Target, a histidine kinase from Pseudomonadota (possibly just one domain): MTLDRAAQLQRWRLAIENASFGVWDLDPFQEMVHYSPPWKARLGFPRIHEPDNTGFWRCRVHPDDLESMQGSLRSHLDGKASSYEMRFRLRSNGSGYRTVLSRGRVVERDANGNATRMVGTMVDLTGRPTTRSLHGLAAEDPEQAIERPSRLPLHAILGVAGAPYEAHPLIERVSDLLDLALREGSATR

Starting design, an 89-residue minibinder: GFEEILKNLFEVAKKFMELIKRADDAIENLNPKARKRIKRIFNFMEDEMQMWYFDILVNIDKATEDQVKEVIKVFEDFMKLINKVLKKL

Computed backbone of the complex, before any changes:
């Protein structure tokens, strides 16, 4: 069951370098973070395969969001919150800010309980309505759309969350919603 | 082994992201209401992919080949749905 550390690190590097969306691998002690290449490319930064000092990214967080983001990050690193999830504005290597959603979890701690590694994901929400549930997908009026926790099948399979896994009904429901949207597109042309 | 299944997951995720970008462009000519609804559904699919990929990352030392294969199957099914949309455009 338990992989040795070298094998675990190789799997992490493989996942980061091959990820097609924003993923990150943080060493909080050395203050180094490795973002997946597509994320850095999306924001317009060079050296997309290189890790960065966390200060590089911290300087690009909107000033009004920085204290909240760092507080949430610290709370999870210290073990006071069971996970990290923060929405904040992040400046690209051009002009303007992207609204991002970052999720992460500590995956390694030393014998004293200090976090030694944290991994996570990053999503660019700029211009996107927040849609976390199938009920939100059916809403016709954006003001009536509500964000609801999505029960992810994998969380139940891997024991990260408690909901039972049922992938087949999810696929069928998504198929029905797409068919409905396409019929409406044809009818109103 | 497990490493080969992980590489397959990464390849499927890459194909999914490329497909959803192409699909997002293809729906631009639909009427605004239909485009908005379909785009929300594509965003939901992308969010699901991100969360499942995140779960694998968090549990990479404990995840089994069957668990990773299950995730691969869901993304393949999502891609089939997206391709069905593209064929109807």
């Amino acid at each position: 069951m338990t992989l040795d550390r070298a094998a675990q690190l190789q799997r992490w590097r493989l996942a980061i370098e091959n990820a097609s969306f924003g993923v990150w691998d943080l060493d909080p002690f050395q203050e180094m973070v490795h973002y997946s290449p597509p994320w850095k490319a999306r924001l317009g930064f060079p050296r997309i395969h290189e890790p960065d000092n966390t200060g590089f990214w911290r300087c690009r967080v909107h000033p009004d969001d920085l204290e909240s983001m760092q507080g949430s990050l610290r709370s999870h690193l210290d073990g006071k919150a069971s996970s990290y999830e923060m929405r904040f504005r992040l400046r690209s290597n051009g002009s303007g800010y992207r609204t991002v959603l970052s999720r992460g979890r500590v995956v390694e701690r030393d014998a004293n309980g200090n976090a030694t590694r944290m991994v996570g994901t990053m999503v660019d929400l700029t211009g996107r309505p927040t849609t976390r549930s199938l009920h939100g997908l059916a809403a016709e009026d954006p003001e009536q759309a509500i964000e609801r926790p999505s029960r992810l099948p994998l969380h139940a399979i891997l024991g990260v969350a408690g909901a039972p896994y049922e992938a087949h009904p999810l696929i069928e429901r998504v198929s029905d919603l797409l068919d409905l949207a396409l019929r409406e597109g044809s009818a109103t042309r | 082994g497990f490493e080969e299944i992980l590489k397959n997951l990464f390849e499927v995720a890459k194909k999914f992201m490329e497909l959803i970008k192409r699909a997002d462009d293809a729906i631009e000519n639909l009427n605004p209401k239909a485009r908005k609804r379909i785009k929300r559904i594509f965003n939901f699919m992308e969010d699901e992919m991100q969360m499942w990929y995140f779960d694998i990352l968090v549990n990479i030392d404990k995840a089994t080949e069957d668990q990773v294969k299950e995730v691969i199957k869901v993304f393949e099914d999502f891609m089939k749905l997206i391709n069905k949309v593209l064929k109807k455009l």

The site spans several target helices, a patch of strands around Arg103 and Thr121, and nearby loops. The binder lays its second helix across this surface, with its first helix beside the target's Arg11 to Ser20 and its third along Ile171 to Leu182. All structures and binding outcomes here are predictions, with no measured affinities behind them. Substitutions are always in the binder, and each step is compared with the incumbent, the best design so far.

Step 1. Does Phe54Trp/Leu57Ile give the target a stronger predicted partner than the starting design?

Result: No, a weaker one, so the start remains the incumbent. Trp54 hydrogen-bonds to the backbone of the target's Arg103 but loses the contacts Phe54 had with Gly104 and Gly120. Ile57 trades the target's Trp12, Val23 and Val119 for Thr121 alone. Both seem to fit less closely, and either could be responsible.

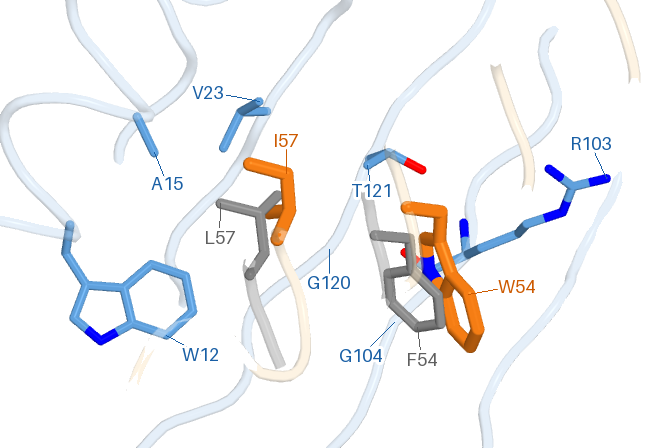
Phe54Trp/Leu57Ile near the target's Trp12, Val23, Arg103 and Thr121, with old side chains gray, new ones orange and target residues blue. Here and below, any dashes link polar atoms that lie close in one sampled model; the text follows the consensus of the predictions, so the two can differ.

Step 2. Does the Phe44Leu/Leu57Phe variant lose or gain predicted affinity?

Result: Neither, and the incumbent stays. Leu44 keeps the target's Leu134 and Leu137 and adds Ser133, but no longer reaches Leu170 or Val174. Phe57 holds on to the target's Trp12 and Val119 while exchanging Val23 for Ala15 and Ile16. Both sites may accept another sizeable hydrophobic group, or a gain may be masking a loss.

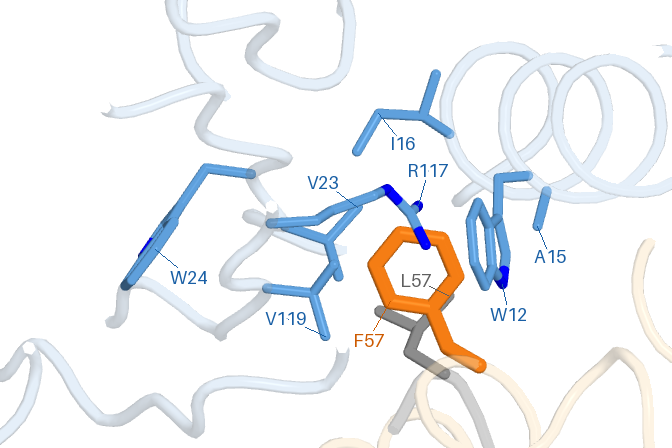
Leu57Phe among the target's Trp12, Ala15, Ile16, Val23 and Val119.

Step 3. Is Asn29Asp/Arg40Glu likely to hurt the interaction?

Result: No, it is predicted to help, and this becomes the incumbent. Arg40, in the second helix, lay against the target's Pro129 and Leu137, whereas Glu40 forms a salt bridge with Arg132. Loop position 29 has no steady contact before or after. Reversing the charge near a target arginine plausibly helps, even though the binder's Arg37 loses its salt bridge to Glu184, but neither substitution is tested alone.

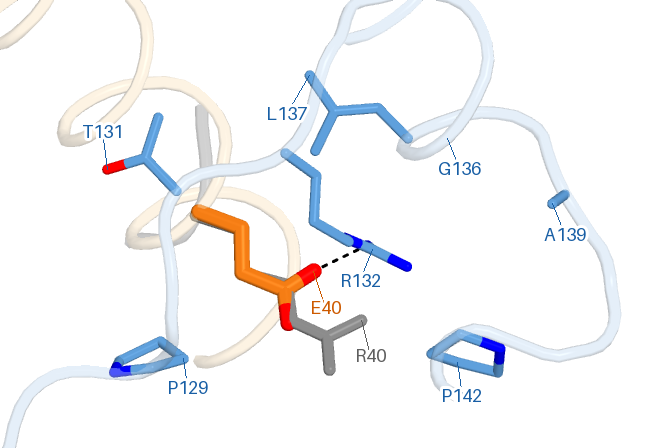
Arg40Glu near the target's Pro129, Arg132 and Leu137.

Step 4. What would you anticipate for binding from Glu46Phe/Phe54Leu?

Result: Essentially no predicted change, so neither is kept. Position 46 goes from grazing the target's Arg128 to grazing Val123, giving the new ring little to bury. Leu54 preserves the contacts with the target's Gly104, Gly120 and Thr121 and adds Arg103, which suggests that leucine can cover this patch in this pairing.

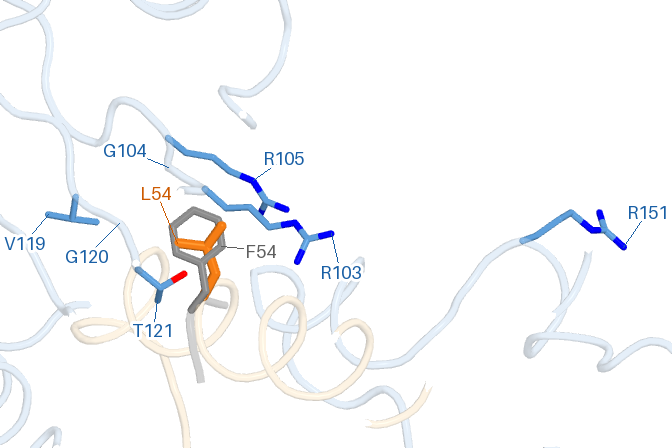
Phe54Leu beside the target's Arg103, Gly104, Gly120 and Thr121.

Step 5. Is Phe75Tyr/Phe78Tyr harmful or helpful to the modelled complex?

Result: Helpful, and both are carried forward. Each adds a hydroxyl to a ring in the third helix. Position 75 makes no steady target contact either way, and Tyr78 stays on the target's Ile171 while giving up Leu170. No new hydrogen bond to the target appears, so the contacts leave this gain unexplained.

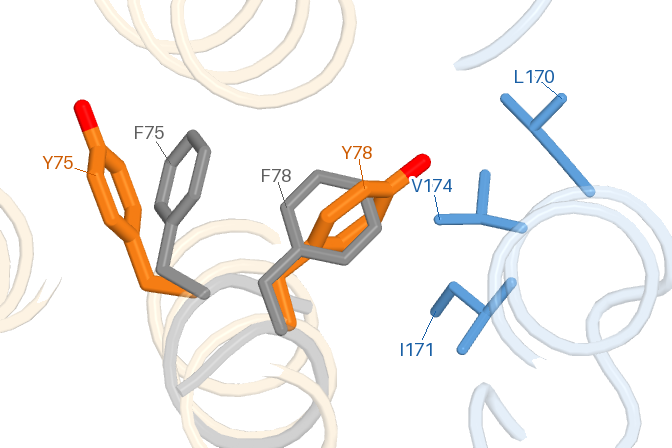
Phe75Tyr/Phe78Tyr with the target's Leu170, Ile171 and Val174.

Step 6. Does Leu6Val/Glu70Leu make the binder a stronger predicted partner?

Result: No, a much weaker one, and the pair is dropped. Leu6, in the first helix, only brushed the target's Arg11, and Val6 has no steady contact. Leu70, in the third, rests on the target's Tyr165 as glutamate did. Elsewhere, the binder's Tyr53 leaves Ala19 and Val23, and its Lys14 loses a backbone hydrogen bond to Ser20. The local changes look too small for the decline, so the effect may be indirect.

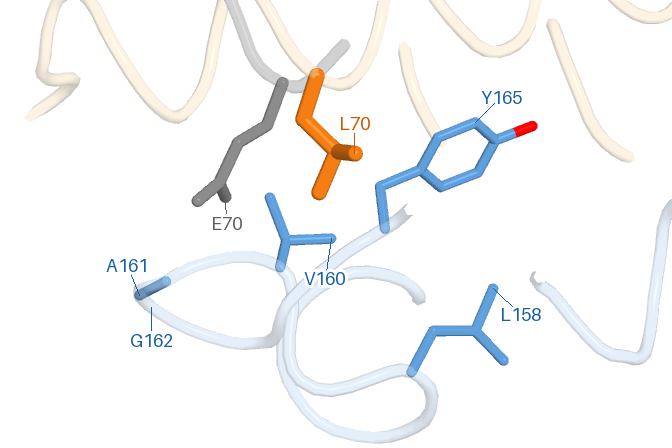
Glu70Leu near the target's Leu158 and Tyr165.

Step 7. Is affinity expected to rise or fall with Asn31His/Lys84Ser?

Result: Neither, so the incumbent is unchanged. Asn31, in a loop, hydrogen-bonded to the target's Thr188 and the backbone of Gly185, while His31 merely leans on Thr188. Ser84 loses the faint contact lysine had with the target's Ser175. These polar contacts probably add little, perhaps because water can replace them.

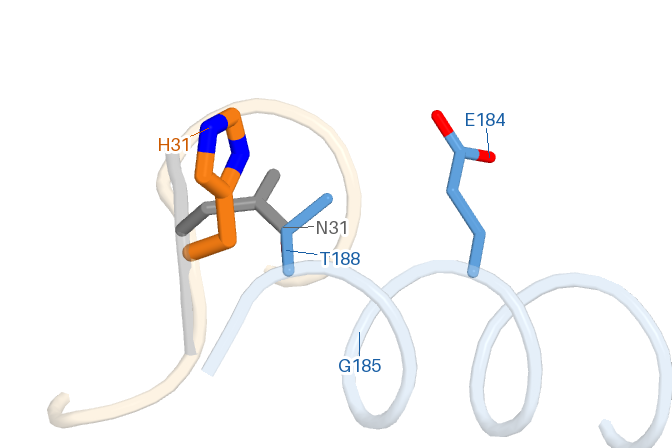
Asn31His beside the target's Glu184, Gly185 and Thr188.

Step 8. Is Ile41Ser/Lys84Arg likely to weaken the interaction?

Result: No, predicted binding stays about the same, and the pair is not adopted. Ile41 touched the target's Leu177 and Leu178, and the small, polar Ser41 reaches only Leu178. However, the binder's Ile38 and Met45 now meet Leu178 too, and Arg84 hydrogen-bonds to the target's Ser175. These additions may offset the lost packing.

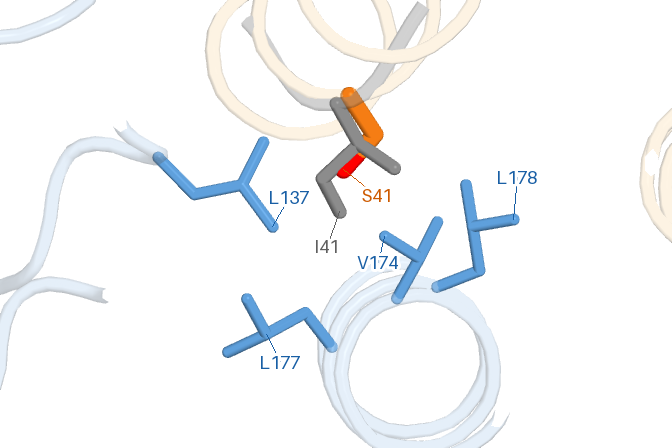
Ile41Ser facing the target's Leu137, Val174, Leu177 and Leu178.

Step 9. What outcome would you expect from Trp52Arg/Tyr53Phe?

Result: A predicted decline, so the incumbent holds. Trp52 lay against the target's Ile157 and Tyr165, and Arg52 replaces that broad nonpolar contact with a hydrogen bond to the Tyr165 backbone. Phe53, lacking the hydroxyl, loses a hydrogen bond to the backbone of the target's Ala15, along with packing on Ala19 and Val23, and retains only Phe21. The binder also shifts, suggesting that one or both original residues help seat the second helix.

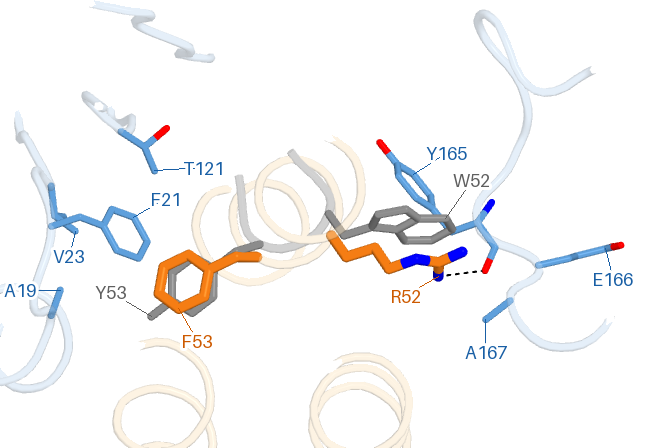
Trp52Arg/Tyr53Phe with the target's Ala19, Phe21, Val23 and Tyr165.

Step 10. Does Met17Gln/Phe54Tyr harm or help the complex?

Result: It is predicted to harm it and is set aside. Gln17 skims the target's Ser20 just as methionine did. Tyr54 still covers the target's Gly104, Gly120 and Thr121, swapping Arg105 for Arg103. Its hydroxyl finds no hydrogen-bond partner on the target, which could be costly if buried, but the contacts do not settle the cause.

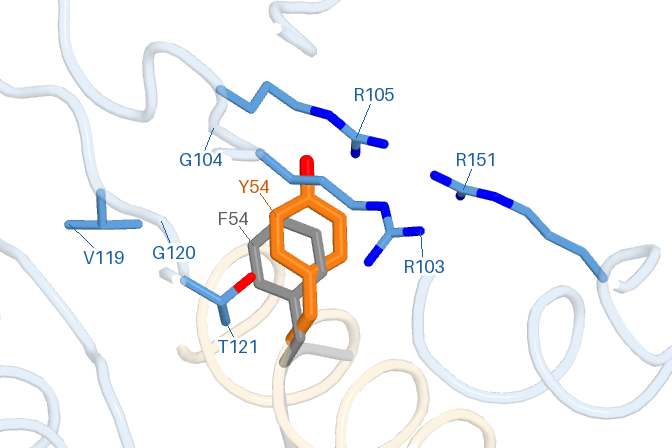
Phe54Tyr beside the target's Arg103, Gly104, Arg105, Gly120 and Thr121.

Step 11. Would Glu46Arg/Gln50Met give the target a stronger partner?

Result: No, a far weaker one is predicted, and the incumbent stands. In the incumbent, Glu46 forms a salt bridge with the target's Arg128, and Arg46 puts a positive charge there instead. Met50 touches the target's Phe21 as glutamine did. The binder moves, its Phe2 and Phe10 losing contacts with the target's Arg11, Leu14 and Ala15. Since phenylalanine at 46 was tolerated in step 4, repulsion is a likelier cause than the missing salt bridge.

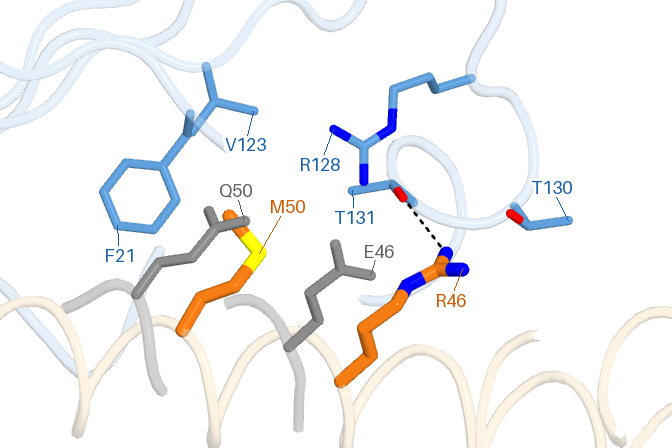
Glu46Arg/Gln50Met near the target's Phe21 and Arg128.

Step 12. Does the Asn43Glu/Phe54Leu variant gain or lose predicted affinity?

Result: It loses affinity and is discarded. Glu43 keeps asparagine's contact with the target's Arg128 and adds Pro129, but forms no salt bridge, while the binder's Asp47 switches its own from Arg128 to Arg103. Leu54 covers the same target residues as in step 4. That neutral result casts suspicion on Glu43, which may crowd the neighbouring acids, although the incumbent has changed since.

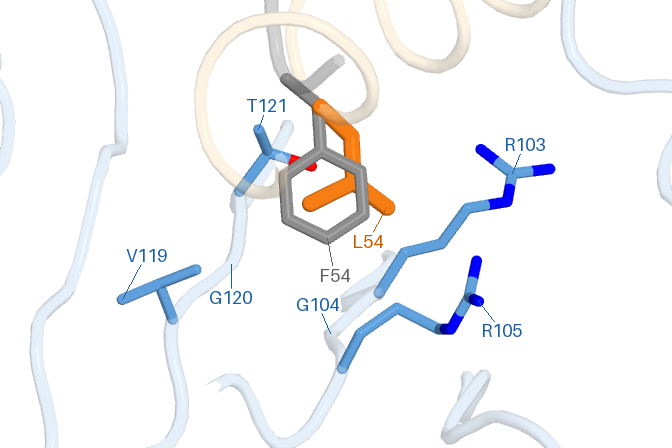
Phe54Leu with the target's Arg103, Gly104, Arg105 and Thr121.

Step 13. Is Ala13Ser/Leu81Pro likely to hurt binding?

Result: No, it is predicted to help, making this the new incumbent. Ala13, in the first helix, was just within reach of the target's Ser20, and Ser13 hydrogen-bonds to it. Pro81 keeps leucine's contact with the target's Ser175 and exchanges Val174 for Ile171. Proline usually strains a helix, so the new hydrogen bond is the simpler explanation, but the two are not tested apart.

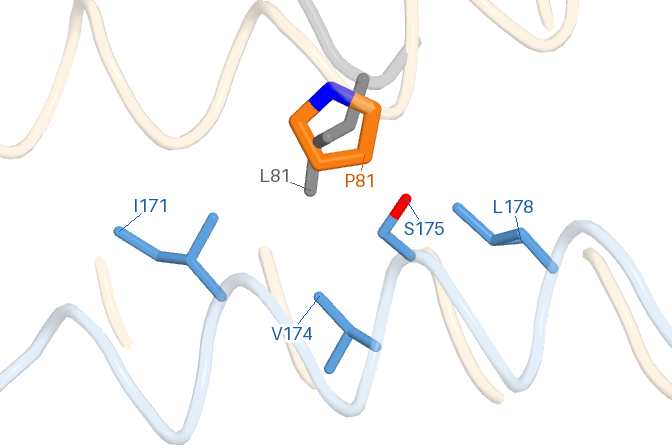
Leu81Pro near the target's Ile171, Val174, Ser175 and Leu178.

Step 14. What would you anticipate from Glu48Ala/Leu57Val?

Result: A large predicted decline, and neither is kept. Ala48 forfeits a salt bridge with the target's Arg148 and only grazes Pro149. Val57 retains the backbone hydrogen bond to the target's Trp12 but loses Ile16, Val23 and Val119, apparently being too short to reach them. A charge pair and a hydrophobic anchor go together, so both may contribute.

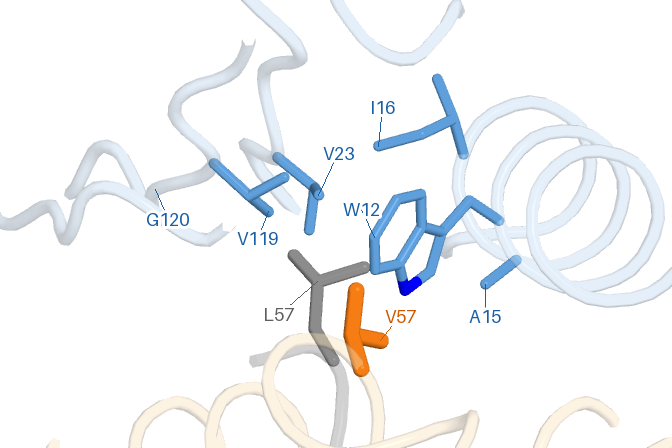
Leu57Val facing the target's Trp12, Ile16, Val23 and Val119.

Step 15. Is Phe10Leu/Phe44Ile harmful or helpful to predicted binding?

Result: Harmful, so the incumbent remains. Phe10 spanned the target's Leu14, Ala15 and Asn18, but Leu10 reaches only Asn18. Ile44 keeps the target's Leu134 and adds Ser133 while losing Leu137, Arg148 and Val174. Reduced coverage at both positions probably matters. Leucine at 44, tolerated in step 2, still reached Leu137.

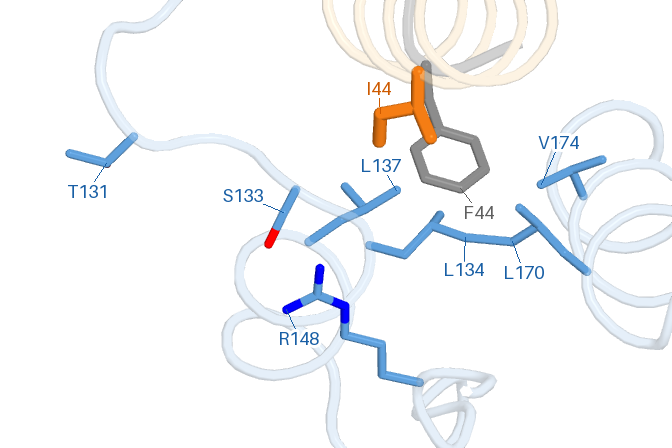
Phe44Ile among the target's Ser133, Leu134, Leu137, Arg148 and Val174.

Step 16. Does Met45Arg/Leu57Lys yield a stronger predicted partner?

Result: No, a far weaker one, which is not carried forward. Met45 sat against the target's Val174, and Leu57 against Ile16, Val23 and Val119. The variant cannot be placed reliably on the target, so its contacts are unknown. Burying charges against these nonpolar surfaces would be costly, a reasonable explanation for the decline.

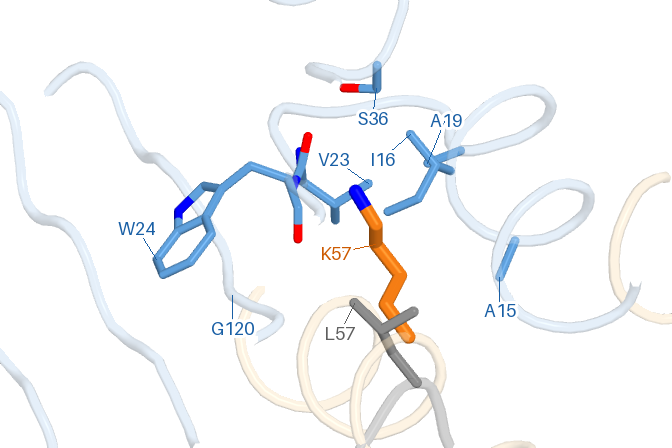
Leu57Lys, with the variant laid onto the earlier design's pose, near the target's Ala15, Ile16 and Val23.

Step 17. Does Arg37Tyr/Leu57Ile raise or lower the expected affinity?

Result: It lowers it, and the incumbent stays. Tyr37 keeps arginine's packing against the target's Leu137 and Ala181 but loses the hydrogen bond to the Leu137 backbone. Ile57 retains the target's Trp12, Val23 and Val119 and swaps Ile16 for Ala15, while the binder's Ser13 loses its bond to Ser20. Isoleucine and valine both branch next to the backbone, and every variant with either at 57 declines, hinting at a shape mismatch.

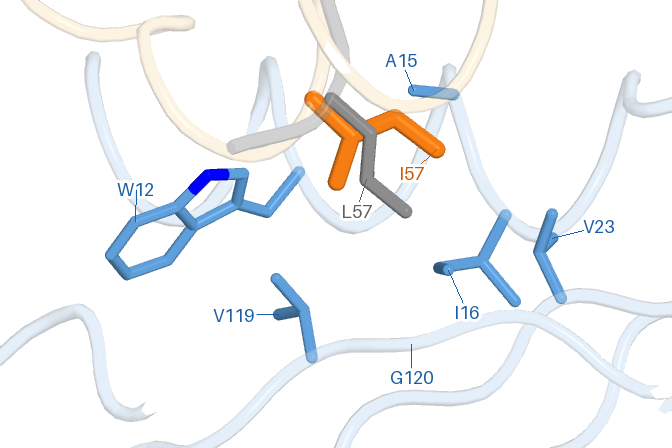
Leu57Ile among the target's Trp12, Ala15, Ile16, Val23 and Val119.

The best design is the one from step 13, carrying Ala13Ser/Asn29Asp/Arg40Glu/Phe75Tyr/Phe78Tyr/Leu81Pro. It is predicted to bind far better than the start, with a confidently modelled interface.

Final design: GFEEILKNLFEVSKKFMELIKRADDAIEDLNPKARKRIKEIFNFMEDEMQMWYFDILVNIDKATEDQVKEVIKVYEDYMKPINKVLKKL

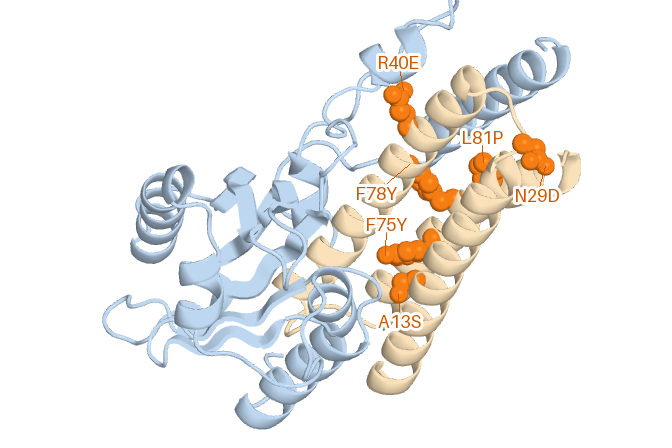
The whole final complex, with the target pale blue, the binder pale orange and side chains that differ from the start as orange spheres.

The predictions favor a second helix that keeps its large hydrophobic side chains, though paired substitutions make every single-position preference an inference. Position 57 suits leucine, or possibly phenylalanine, against the target's Ile16 and Val119. Phe54 covers the strands at the target's Gly104 and Gly120, and Phe44 meets Leu134 and Leu137, with leucine tolerated in one pairing at each. The binder's Trp52, Tyr53, Met45 and Phe10 also appear worth preserving.

Among polar contacts, the predictions favor acids at binder positions 46 and 47 facing the target's Arg128, an acid at 48 facing Arg148, and a small hydroxyl at 13 beside Ser20. Glu40 accompanies a gain, although in the final model it rests on the target's Pro129 without the Arg132 salt bridge. Asp29, Tyr75, Tyr78 and Pro81 come with gains too, for unclear reasons, while positions 31, 41 and 84 look permissive.

The predictions argue against positive charge at binder positions 45, 46, 52 and 57, valine or isoleucine at 57, isoleucine at 44, and tryptophan or tyrosine at 54. A new hydrogen bond does not appear to repay the loss of close hydrophobic packing at the heart of this site.